# Binding a DUF3224 domain with a minibinder

A site built mostly from β-strands poses two chemical problems. Its exposed backbone needs hydrogen-bond partners in precise positions, while its mixture of aromatic, aliphatic and acidic side chains needs a complementary surface. Here the site belonged to a DUF3224 domain-containing protein from Streptomycetaceae, and the binder was a 92-residue miniprotein.

Target sequence: MTQMRIQATFVVDVWDGTDDDQVDGGPVTGRVELTKTYTEGDVKGSATGHMVTTQGPGGAAYVAQERVTGIMGGRTGTFVLEHRATQVPGTDPVTWAGIVPGSGTGELAGVSGEGSLGHGTLDLQVEFATDGAA

Starting binder: FKFDRNKYSEEEMKEGQKILDKIIEEFPEEYEKQLKEISGSEYSPKVNLLHFDPDDGAFLVEIYNLDTKKYETFLIKYNGEGISILVIPSSV

Backbone model:
Amino acid sequence: MTQMRIQATFVVDVWDGTDDDQVDGGPVTGRVELTKTYTEGDVKGSATGHMVTTQGPGGAAYVAQERVTGIMGGRTGTFVLEHRATQVPGTDPVTWAGIVPGSGTGELAGVSGEGSLGHGTLDLQVEFATDGAA
Amino acid sequence: FKFDRNKYSEEEMKEGQKILDKIIEEFPEEYEKQLKEISGSEYSPKVNLLHFDPDDGAFLVEIYNLDTKKYETFLIKYNGEGISILVIPSSV
């Protein structure tokens, strides 16, 4: 197993949001289909993802899963990143991200890791499968 | 709302930025009040347009938070009568 801290930047390319529920005085819920490009650092590639969201007067949150296709830590393949954020107004979001177990393909087979997201940034502690003979 | 960052040319984005700037200038007290209520932080006066959806009057923007020293993402909606500002988690 090889451990690596993965740091990368990204931009959101397409955001296709639909709001659904509205209760007077309550939050708006919705869904988002999105795509990303990972631009600099230890991840290069693209992603397609799905989110469910809540935005309201007391705060906002989302949960998402996205499939990343490209190169991570010099290894070519795909993986699925699960992530979420909760934000209380007047504070930074609290975030988490994790690689869905068993989701790695190609040279990323067996990859695991977790970390956080920032503003256009990904920061993960990743463990690659131990045998580079693949 | 919906955006695609490649939908508009550089010239169209510059025109969108001018429109956004004029809208904010039309509602300066409402803008400052809403932004303050969201976070209570001090923000740079420069509002950078990332994307916009003219059919919905929606502007996806980033603004530098002077207290945290980070850019934050907001959605500004304009309906002809006023504006509303919503936090968009920039961590997506």
């Amino acid at each position: 197993m090889t451990q690596m801290r993965i740091q990368a930047t990204f931009v959101v390319d397409v955001w296709d949001g639909t709001d659904d529920d509205q209760v007077d005085g309550g939050p708006v819920t919705g869904r988002v289909e999105l795509t990303k490009t990972y631009t600099e650092g230890d991840v290069k590639g693209s992603a397609t993802g799905h989110m469910v969201t809540t935005q309201g007067p007391g705060g906002a949150a989302y949960v998402a899963q996205e499939r990343v296709t490209g190169i991570m830590g010099g290894r070519t393949g795909t993986f699925v990143l699960e992530h979420r954020a909760t934000q209380v107004p007047g504070t930074d979001p609290v975030t988490w991200a994790g690689i869905v177990p068993g989701s790695g393909t190609g040279e990323l087979a067996g990859v695991s890791g977790e970390g956080s997201l920032g503003h256009g940034t990904l920061d993960l502690q990743v463990e690659f499968a131990t045998d580079g003979a693949a | 709302f919906k955006f695609d960052r490649n939908k508009y040319s550089e010239e169209e984005m510059k025109e969108g930025q001018k429109i956004l700037d004029k809208i904010i200038e039309e509602f300066p007290e409402e803008y400052e009040k809403q932004l303050k209520e969201i976070s209570g932080s001090e923000y740079s006066p420069k509002v950078n347009l990332l994307h916009f959806d003219p059919d919905d009057g929606a502007f996806l923007v980033e603004i530098y938070n002077l207290d945290t020293k980070k850019y934050e993402t907001f959605l500004i909606k304009y309906n002809g009568e006023g504006i509303s500002i919503l936090v968009i988690p920039s961590s997506v």

All structures and binding outcomes were computational estimates, and none was measured. Each round edited the current lead, the best binder up to that point.

## 1. Ser91Asn

The binder's loop residue Ser91 touched target Leu117 and hydrogen-bonded through its backbone to target Tyr62. Following Ser91Asn, the complex showed essentially unchanged predicted binding, and the edit was dropped. Asparagine kept both contacts and added target Gly118, while binder Val92 lost contact with target Trp15.

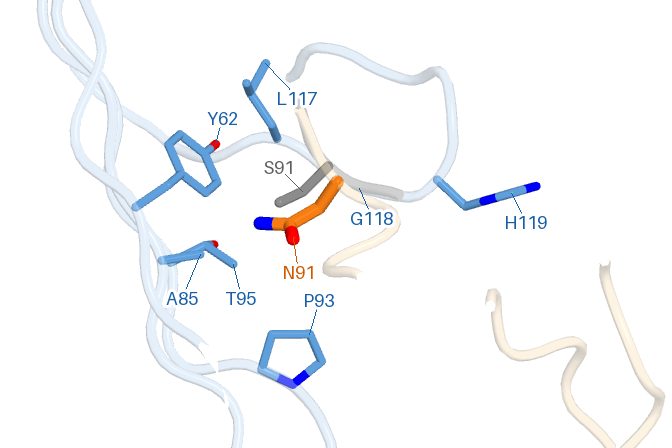
Ser91Asn near target Tyr62, Leu117 and Gly118, with the old side chain gray, the new one orange and target residues blue. Here and below, any dashes link polar atoms that lie close in one sampled model; a bond that most other predictions lack is treated as absent in the text.

## 2. Phe1Leu

Phe1, on the binder's first strand, lay against target Trp15 and paired backbones with target Gly17. For the Phe1Leu variant, the modelled interface bound about the same, so Phe1 stayed. Leucine preserved both interactions, suggesting that neither required an aromatic ring.

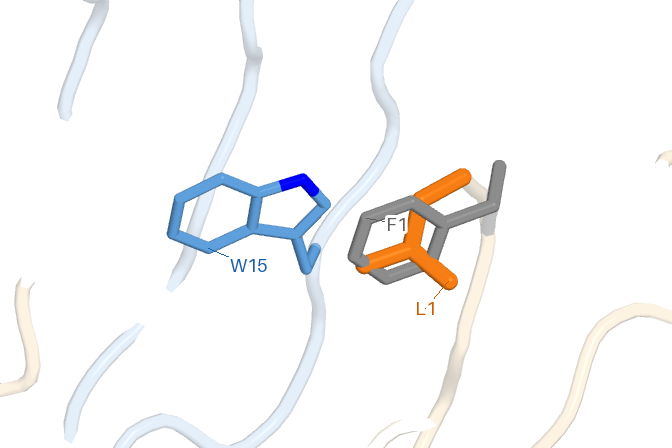
Phe1Leu beside target Trp15.

## 3. Phe1Pro

The same phenylalanine, contacting target Trp15 and Gly17, was next replaced by proline. The binder bearing Phe1Pro was predicted to engage the target far more tightly and became the current lead. Only the backbone bond to Gly17 remained, so added contact did not explain the gain. Proline's ring may have restrained the end of the strand in a favorable shape.

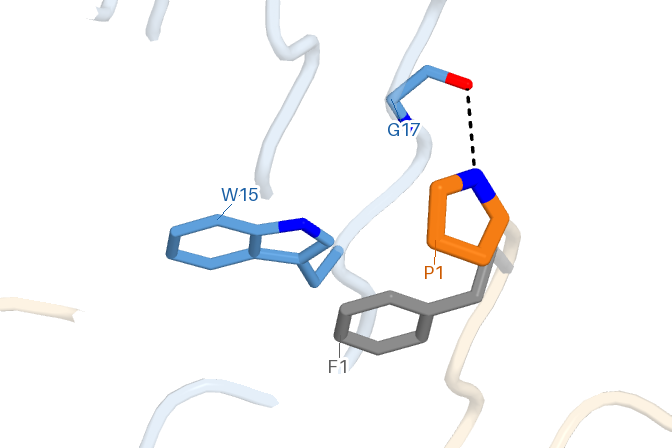
Phe1Pro with target Trp15 and Gly17.

## 4. Arg5His

In the loop after that strand, binder Arg5 touched target Val11 and made both a backbone bond and a salt bridge with target Asp13. Following Arg5His, predicted binding was impaired, and Arg5 stayed. Histidine still paired with Asp13 but lost the salt bridge and the Val11 contact, probably because it is shorter and mostly uncharged.

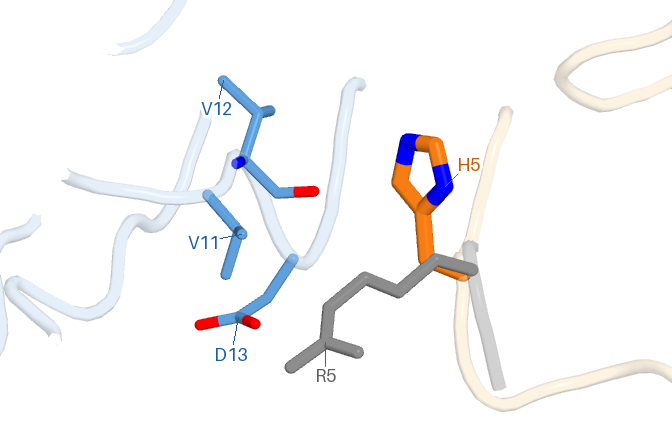
Arg5His with target Val11, Val12 and Asp13.

## 5. Pro1Lys, Lys2Asp and Pro89Trp

Binder Pro1 paired with target Gly17, Lys2 touched target Asp16, and the loop residue Pro89 rested on target Ala60 and Tyr62. For this triple variant, the modelled interface bound far worse, and all three edits were discarded.

Lys1 now met target Val14 and Asp16, Asp2 paired with target Trp15, and Trp89 added target Thr53 and Ala61. The strand pairing appeared to have slipped, although no single edit could be blamed.

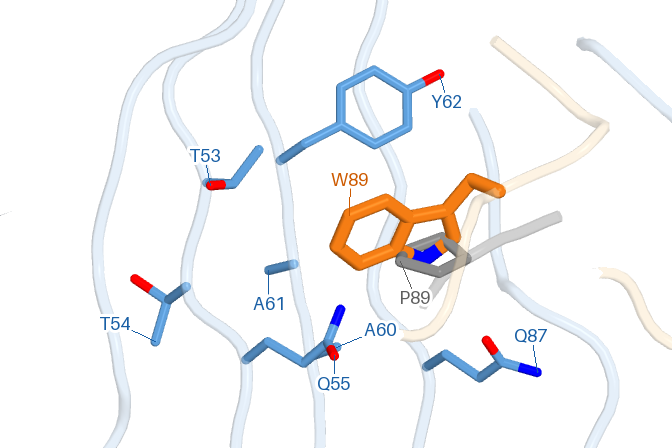
Pro89Trp among target Thr53, Ala60, Ala61 and Tyr62.

## 6. Phe3Met

Phe3, in the binder's first strand, leaned on target Trp15 and paired with its backbone. The binder bearing Phe3Met was predicted to engage far less tightly than the current lead and was set aside. Methionine retained both contacts, while binder Leu86 lost target Gly56. The local contacts left the drop unexplained, though a flat ring may fit tryptophan better than a flexible chain does.

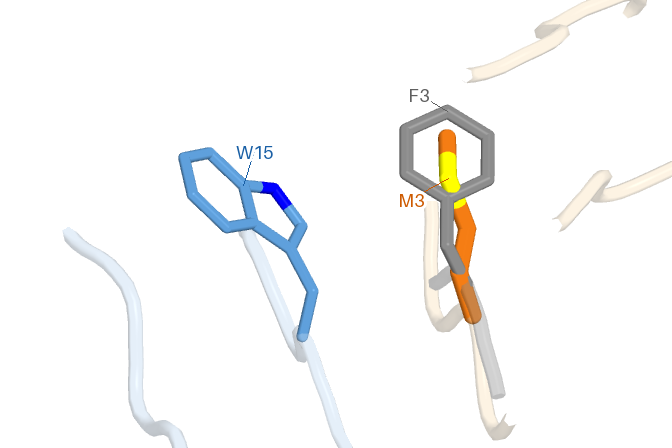
Phe3Met beside target Trp15.

## 7. Pro1Met

Binder Pro1 had just its backbone bond to target Gly17. Following Pro1Met, the complex showed weaker computed binding, so proline remained. That bond survived, although binder Ser90 lost its bond to target His119. The result was consistent with a benefit from proline's rigidity.

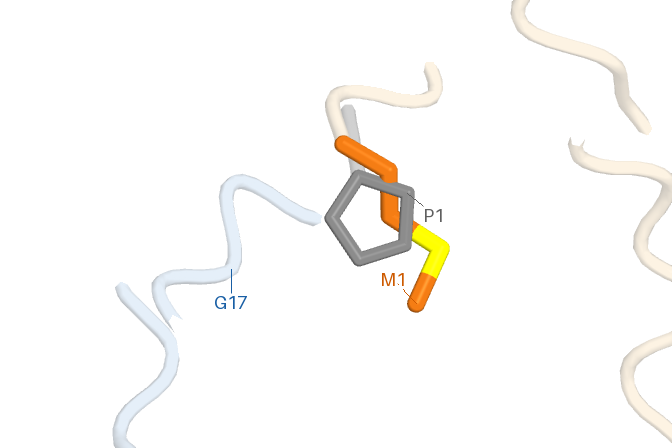
Pro1Met beside target Gly17.

## 8. Phe3Gln

This edit replaced binder Phe3, the partner of target Trp15, with a polar amide. For the Phe3Gln variant, the predicted interface bound far worse, and the edit was rejected. Gln3 found no stable partner, and binder positions 1, 2 and 4 also lost contacts. The phenyl ring had probably helped seat the whole strand.

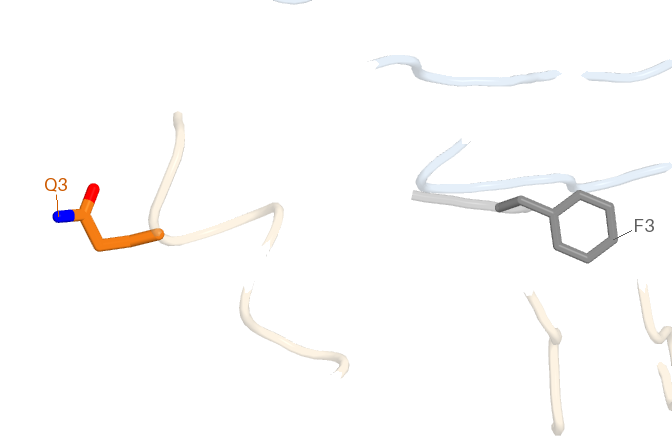
Phe3Gln, with the old binder overlaid on the new pose and no target residue near enough to draw.

## 9. Phe3Asn

A shorter amide then replaced binder Phe3, opposite target Trp15. The binder bearing Phe3Asn was computed to engage far less tightly and was not kept. Asn3 made no lasting contact, the same neighboring contacts vanished, and binder His51 now met target Asp13, Val14 and Trp15. This again pointed to phenylalanine as an anchor.

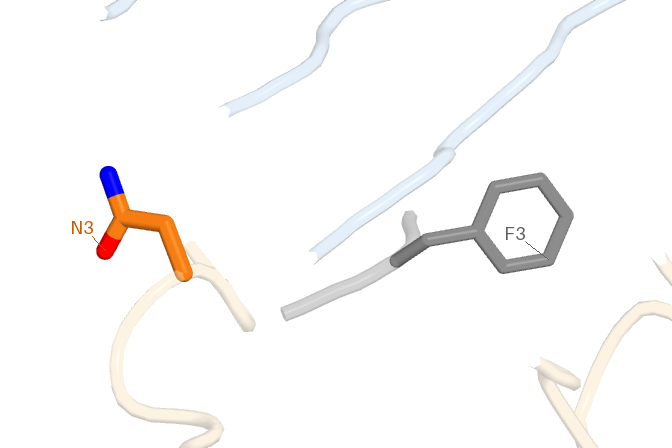
Phe3Asn, with the old binder superimposed on the new pose and no target residue within drawing range.

## 10. Ser90Asn

In the binder's terminal loop, Ser90 hydrogen-bonded through its backbone to target His119. Following Ser90Asn, predicted binding was about the same, and serine stayed. The bond persisted, as was reasonable for an interaction made by the main chain.

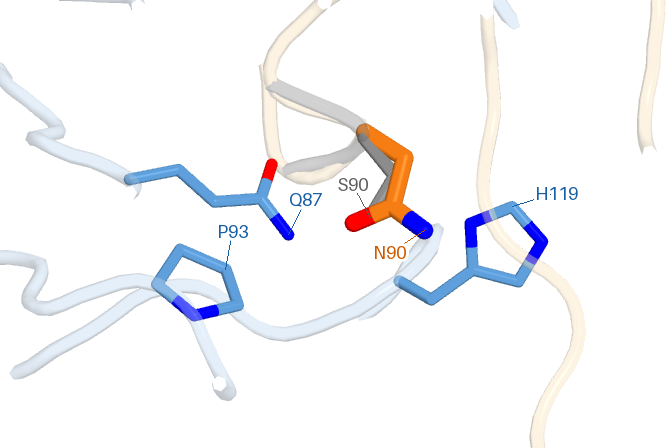
Ser90Asn near target Gln87, Pro93 and His119.

## 11. Pro1His

Histidine replaced binder Pro1, the backbone partner of target Gly17. For the Pro1His variant, the modelled interface bound far worse, leaving the current lead in place. The bond to Gly17 remained. Lost rigidity may have contributed, but the contacts did not explain why the penalty exceeded methionine's.

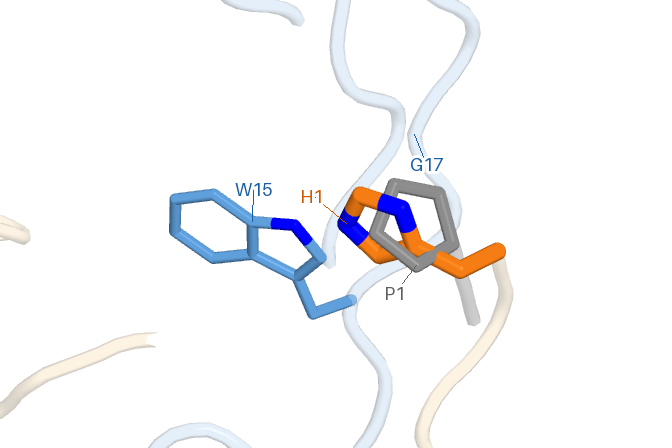
Pro1His with target Trp15 and Gly17.

## 12. Ser39Asn, Thr73Phe and Ser91Asp

The binder's loop residue Ser39 grazed target Pro89 and Gly90, and Thr73, on its fourth strand, had no regular partner. Binder Ser91 contacted target Tyr62, Leu117 and Gly118. The binder bearing all three edits was predicted to engage more tightly and became the current lead.

Asn39 hydrogen-bonded to the backbone of target Pro89, and Phe73 settled against target His119. Asp91 kept target Tyr62 and Gly118, exchanged Leu117 for Pro93, and bonded to the His119 backbone, while binder Ser90 lost its bond to that residue. A better grip on these target loops plausibly helped, but the credit belonged to the set.

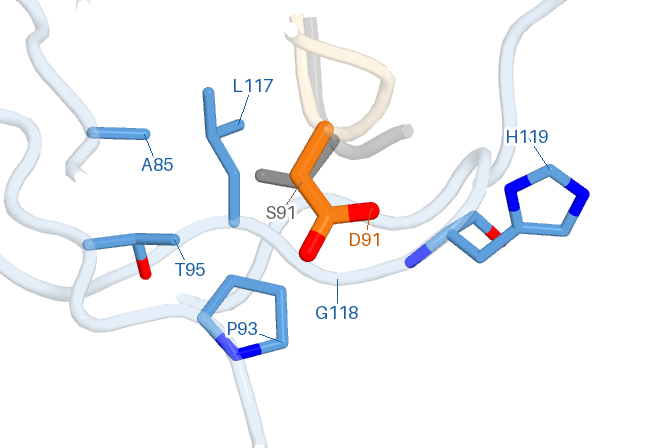
Ser91Asp among target Pro93, Leu117, Gly118 and His119.

## 13. Pro89Lys

The binder's own Pro89 nestled against target Gln55, Ala60 and Tyr62. Following Pro89Lys, predicted binding was severely impaired, and the edit was discarded. Lysine only brushed target Gln87, and binder Phe3 and Ile38 lost packing too. A long, charged chain probably could not replace a compact ring that both filled this patch and shaped the loop.

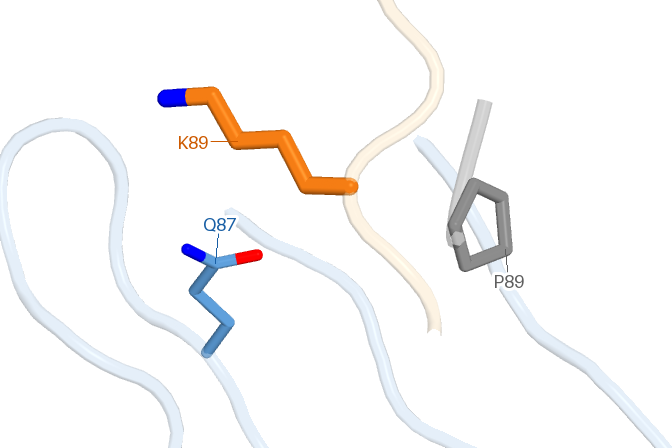
Pro89Lys near target Gln87, with the old binder overlaid on the new pose.

## 14. Asp91Ile

Binder Asp91 touched target Pro93 and Gly118 and hydrogen-bonded to target Tyr62 and His119. For the Asp91Ile variant, the computed interface bound much as before, so aspartate stayed. Isoleucine lost the His119 bond but gained target Leu117, perhaps an even trade of polar contact for nonpolar packing.

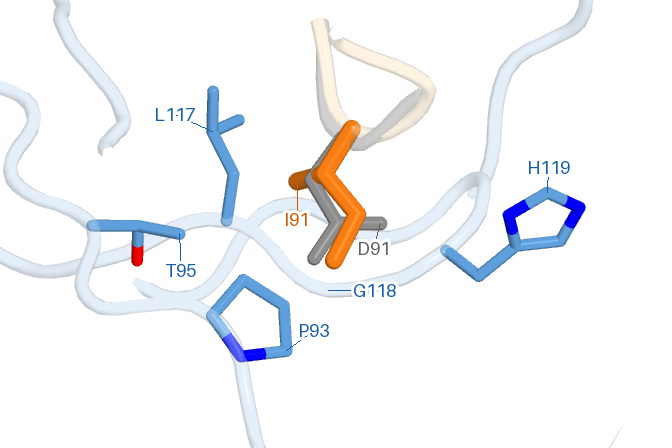
Asp91Ile among target Pro93, Leu117, Gly118 and His119.

## 15. Thr68Val

Thr68, in a binder loop, lay against target Gly90. The binder bearing Thr68Val was predicted to engage more tightly and became the current lead. Valine kept that contact, while binder Ile38 lost target Pro57 and binder Lys77 lost its salt bridge to target Asp19. These changes did not explain the gain, though a methyl group may have been cheaper to bury than a hydroxyl.

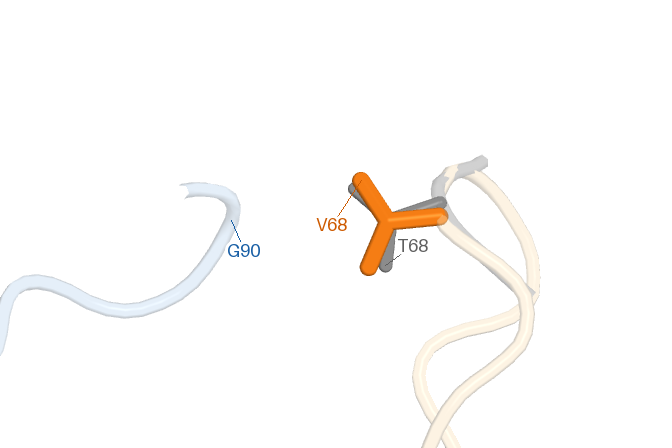
Thr68Val beside target Gly90.

## 16. His51Asn

His51, on the binder's second strand, had no persistent target contact. Following His51Asn, the complex showed improved predicted binding, and the edit was carried forward. Asparagine had no such contact either, so the benefit was presumably indirect.

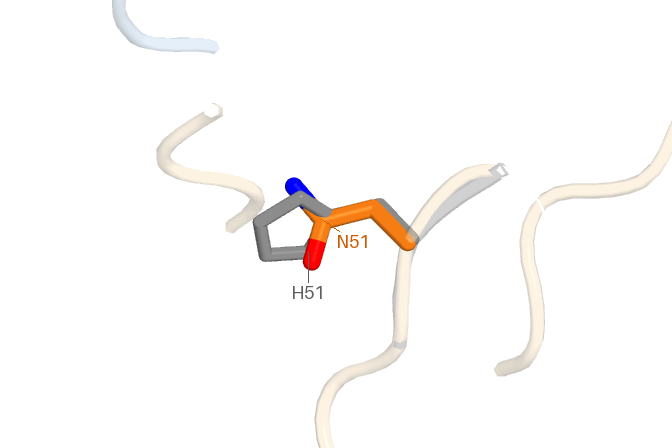
His51Asn, with no target residue close enough to draw.

## 17. Ser90Ala

In the current lead, the backbone of Ser90 again bonded to target His119. For the Ser90Ala variant, the modelled interface bound about equally well, and serine was retained. Ala90 lost the bond and merely skimmed target Gln87. Binder Asp91 switched from the backbone of His119 to its side chain, possibly compensating.

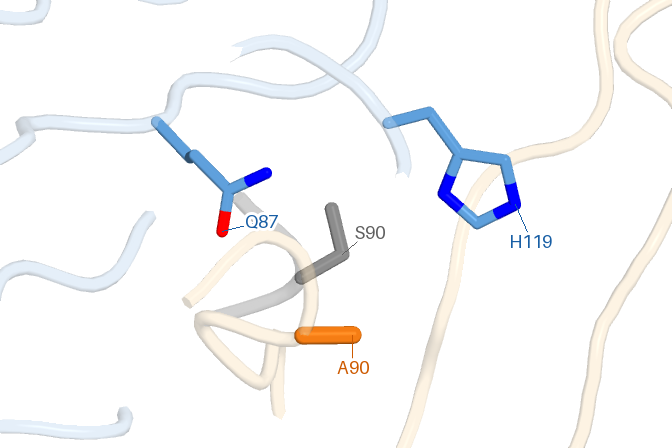
Ser90Ala with target Gln87 and His119.

## 18. Phe3Asn, Phe73Met and Leu86Ile

Binder Phe3 contacted target Trp15, Phe73 touched target His119, and Leu86, on the binder's fifth strand, met target Val28 and Gly56. The binder bearing these edits was predicted to engage far less tightly and was rejected. Its pose shifted, bringing Met73 to target Val12 and leaving Asn3 and Ile86 without stable partners. Phe3Asn alone had been very damaging, so it could have accounted for the loss.

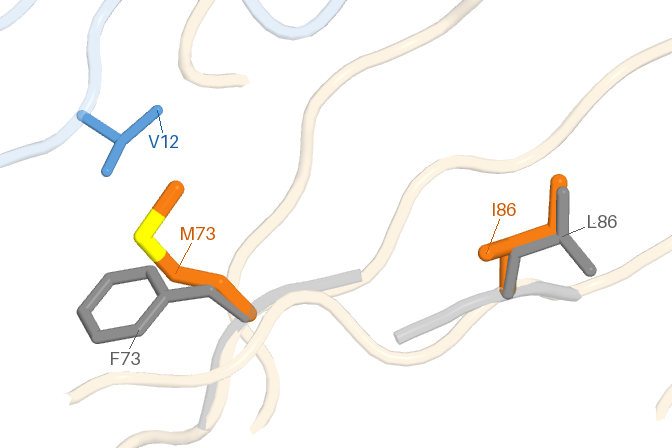
Leu86Ile and Phe73Met with target Val12, the old binder overlaid on the new pose.

## What this target wants

The best design came from round 16 and carried Phe1Pro, Ser39Asn, His51Asn, Thr68Val, Thr73Phe and Ser91Asp. Its interface was modelled with confidence, and its predicted binding was far better than the starting binder's.

Final binder: PKFDRNKYSEEEMKEGQKILDKIIEEFPEEYEKQLKEINGSEYSPKVNLLNFDPDDGAFLVEIYNLDVKKYEFFLIKYNGEGISILVIPSDV

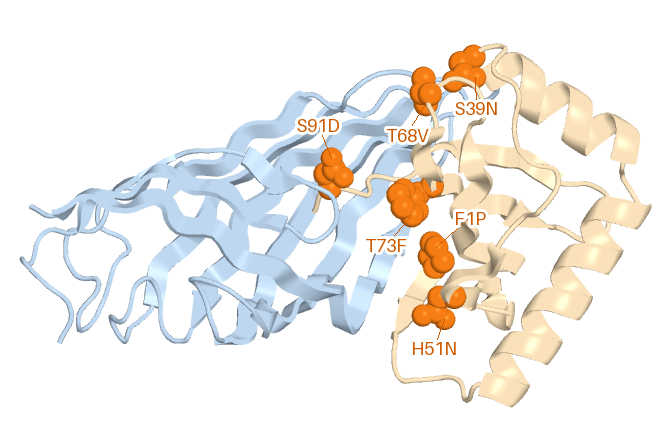
The final complex, with the target pale blue, the binder pale orange and side chains that differ from the start as orange spheres.

The predictions favored an N-terminal segment paired along target Asp13 to Gly17. It worked best with rigid proline at binder position 1, aromatic phenylalanine at 3 against target Trp15, and positively charged arginine at 5 opposite target Asp13.

At the binder's other end, they favored compact Pro89 against target Ala60 and Tyr62, flanked by nonpolar contacts from binder Leu86, Val87, Ile88 and Val92. Positions 90 and 91 tolerated both polar and nonpolar replacements. Around the target's loops, the models preferred binder Val68 and, as a group, Asn39, Phe73 and Asp91. Binder Asn51 helped without a direct contact.

The predictions argued against methionine or amides at binder position 3, methionine or histidine at 1, histidine at 5, and lysine at 89.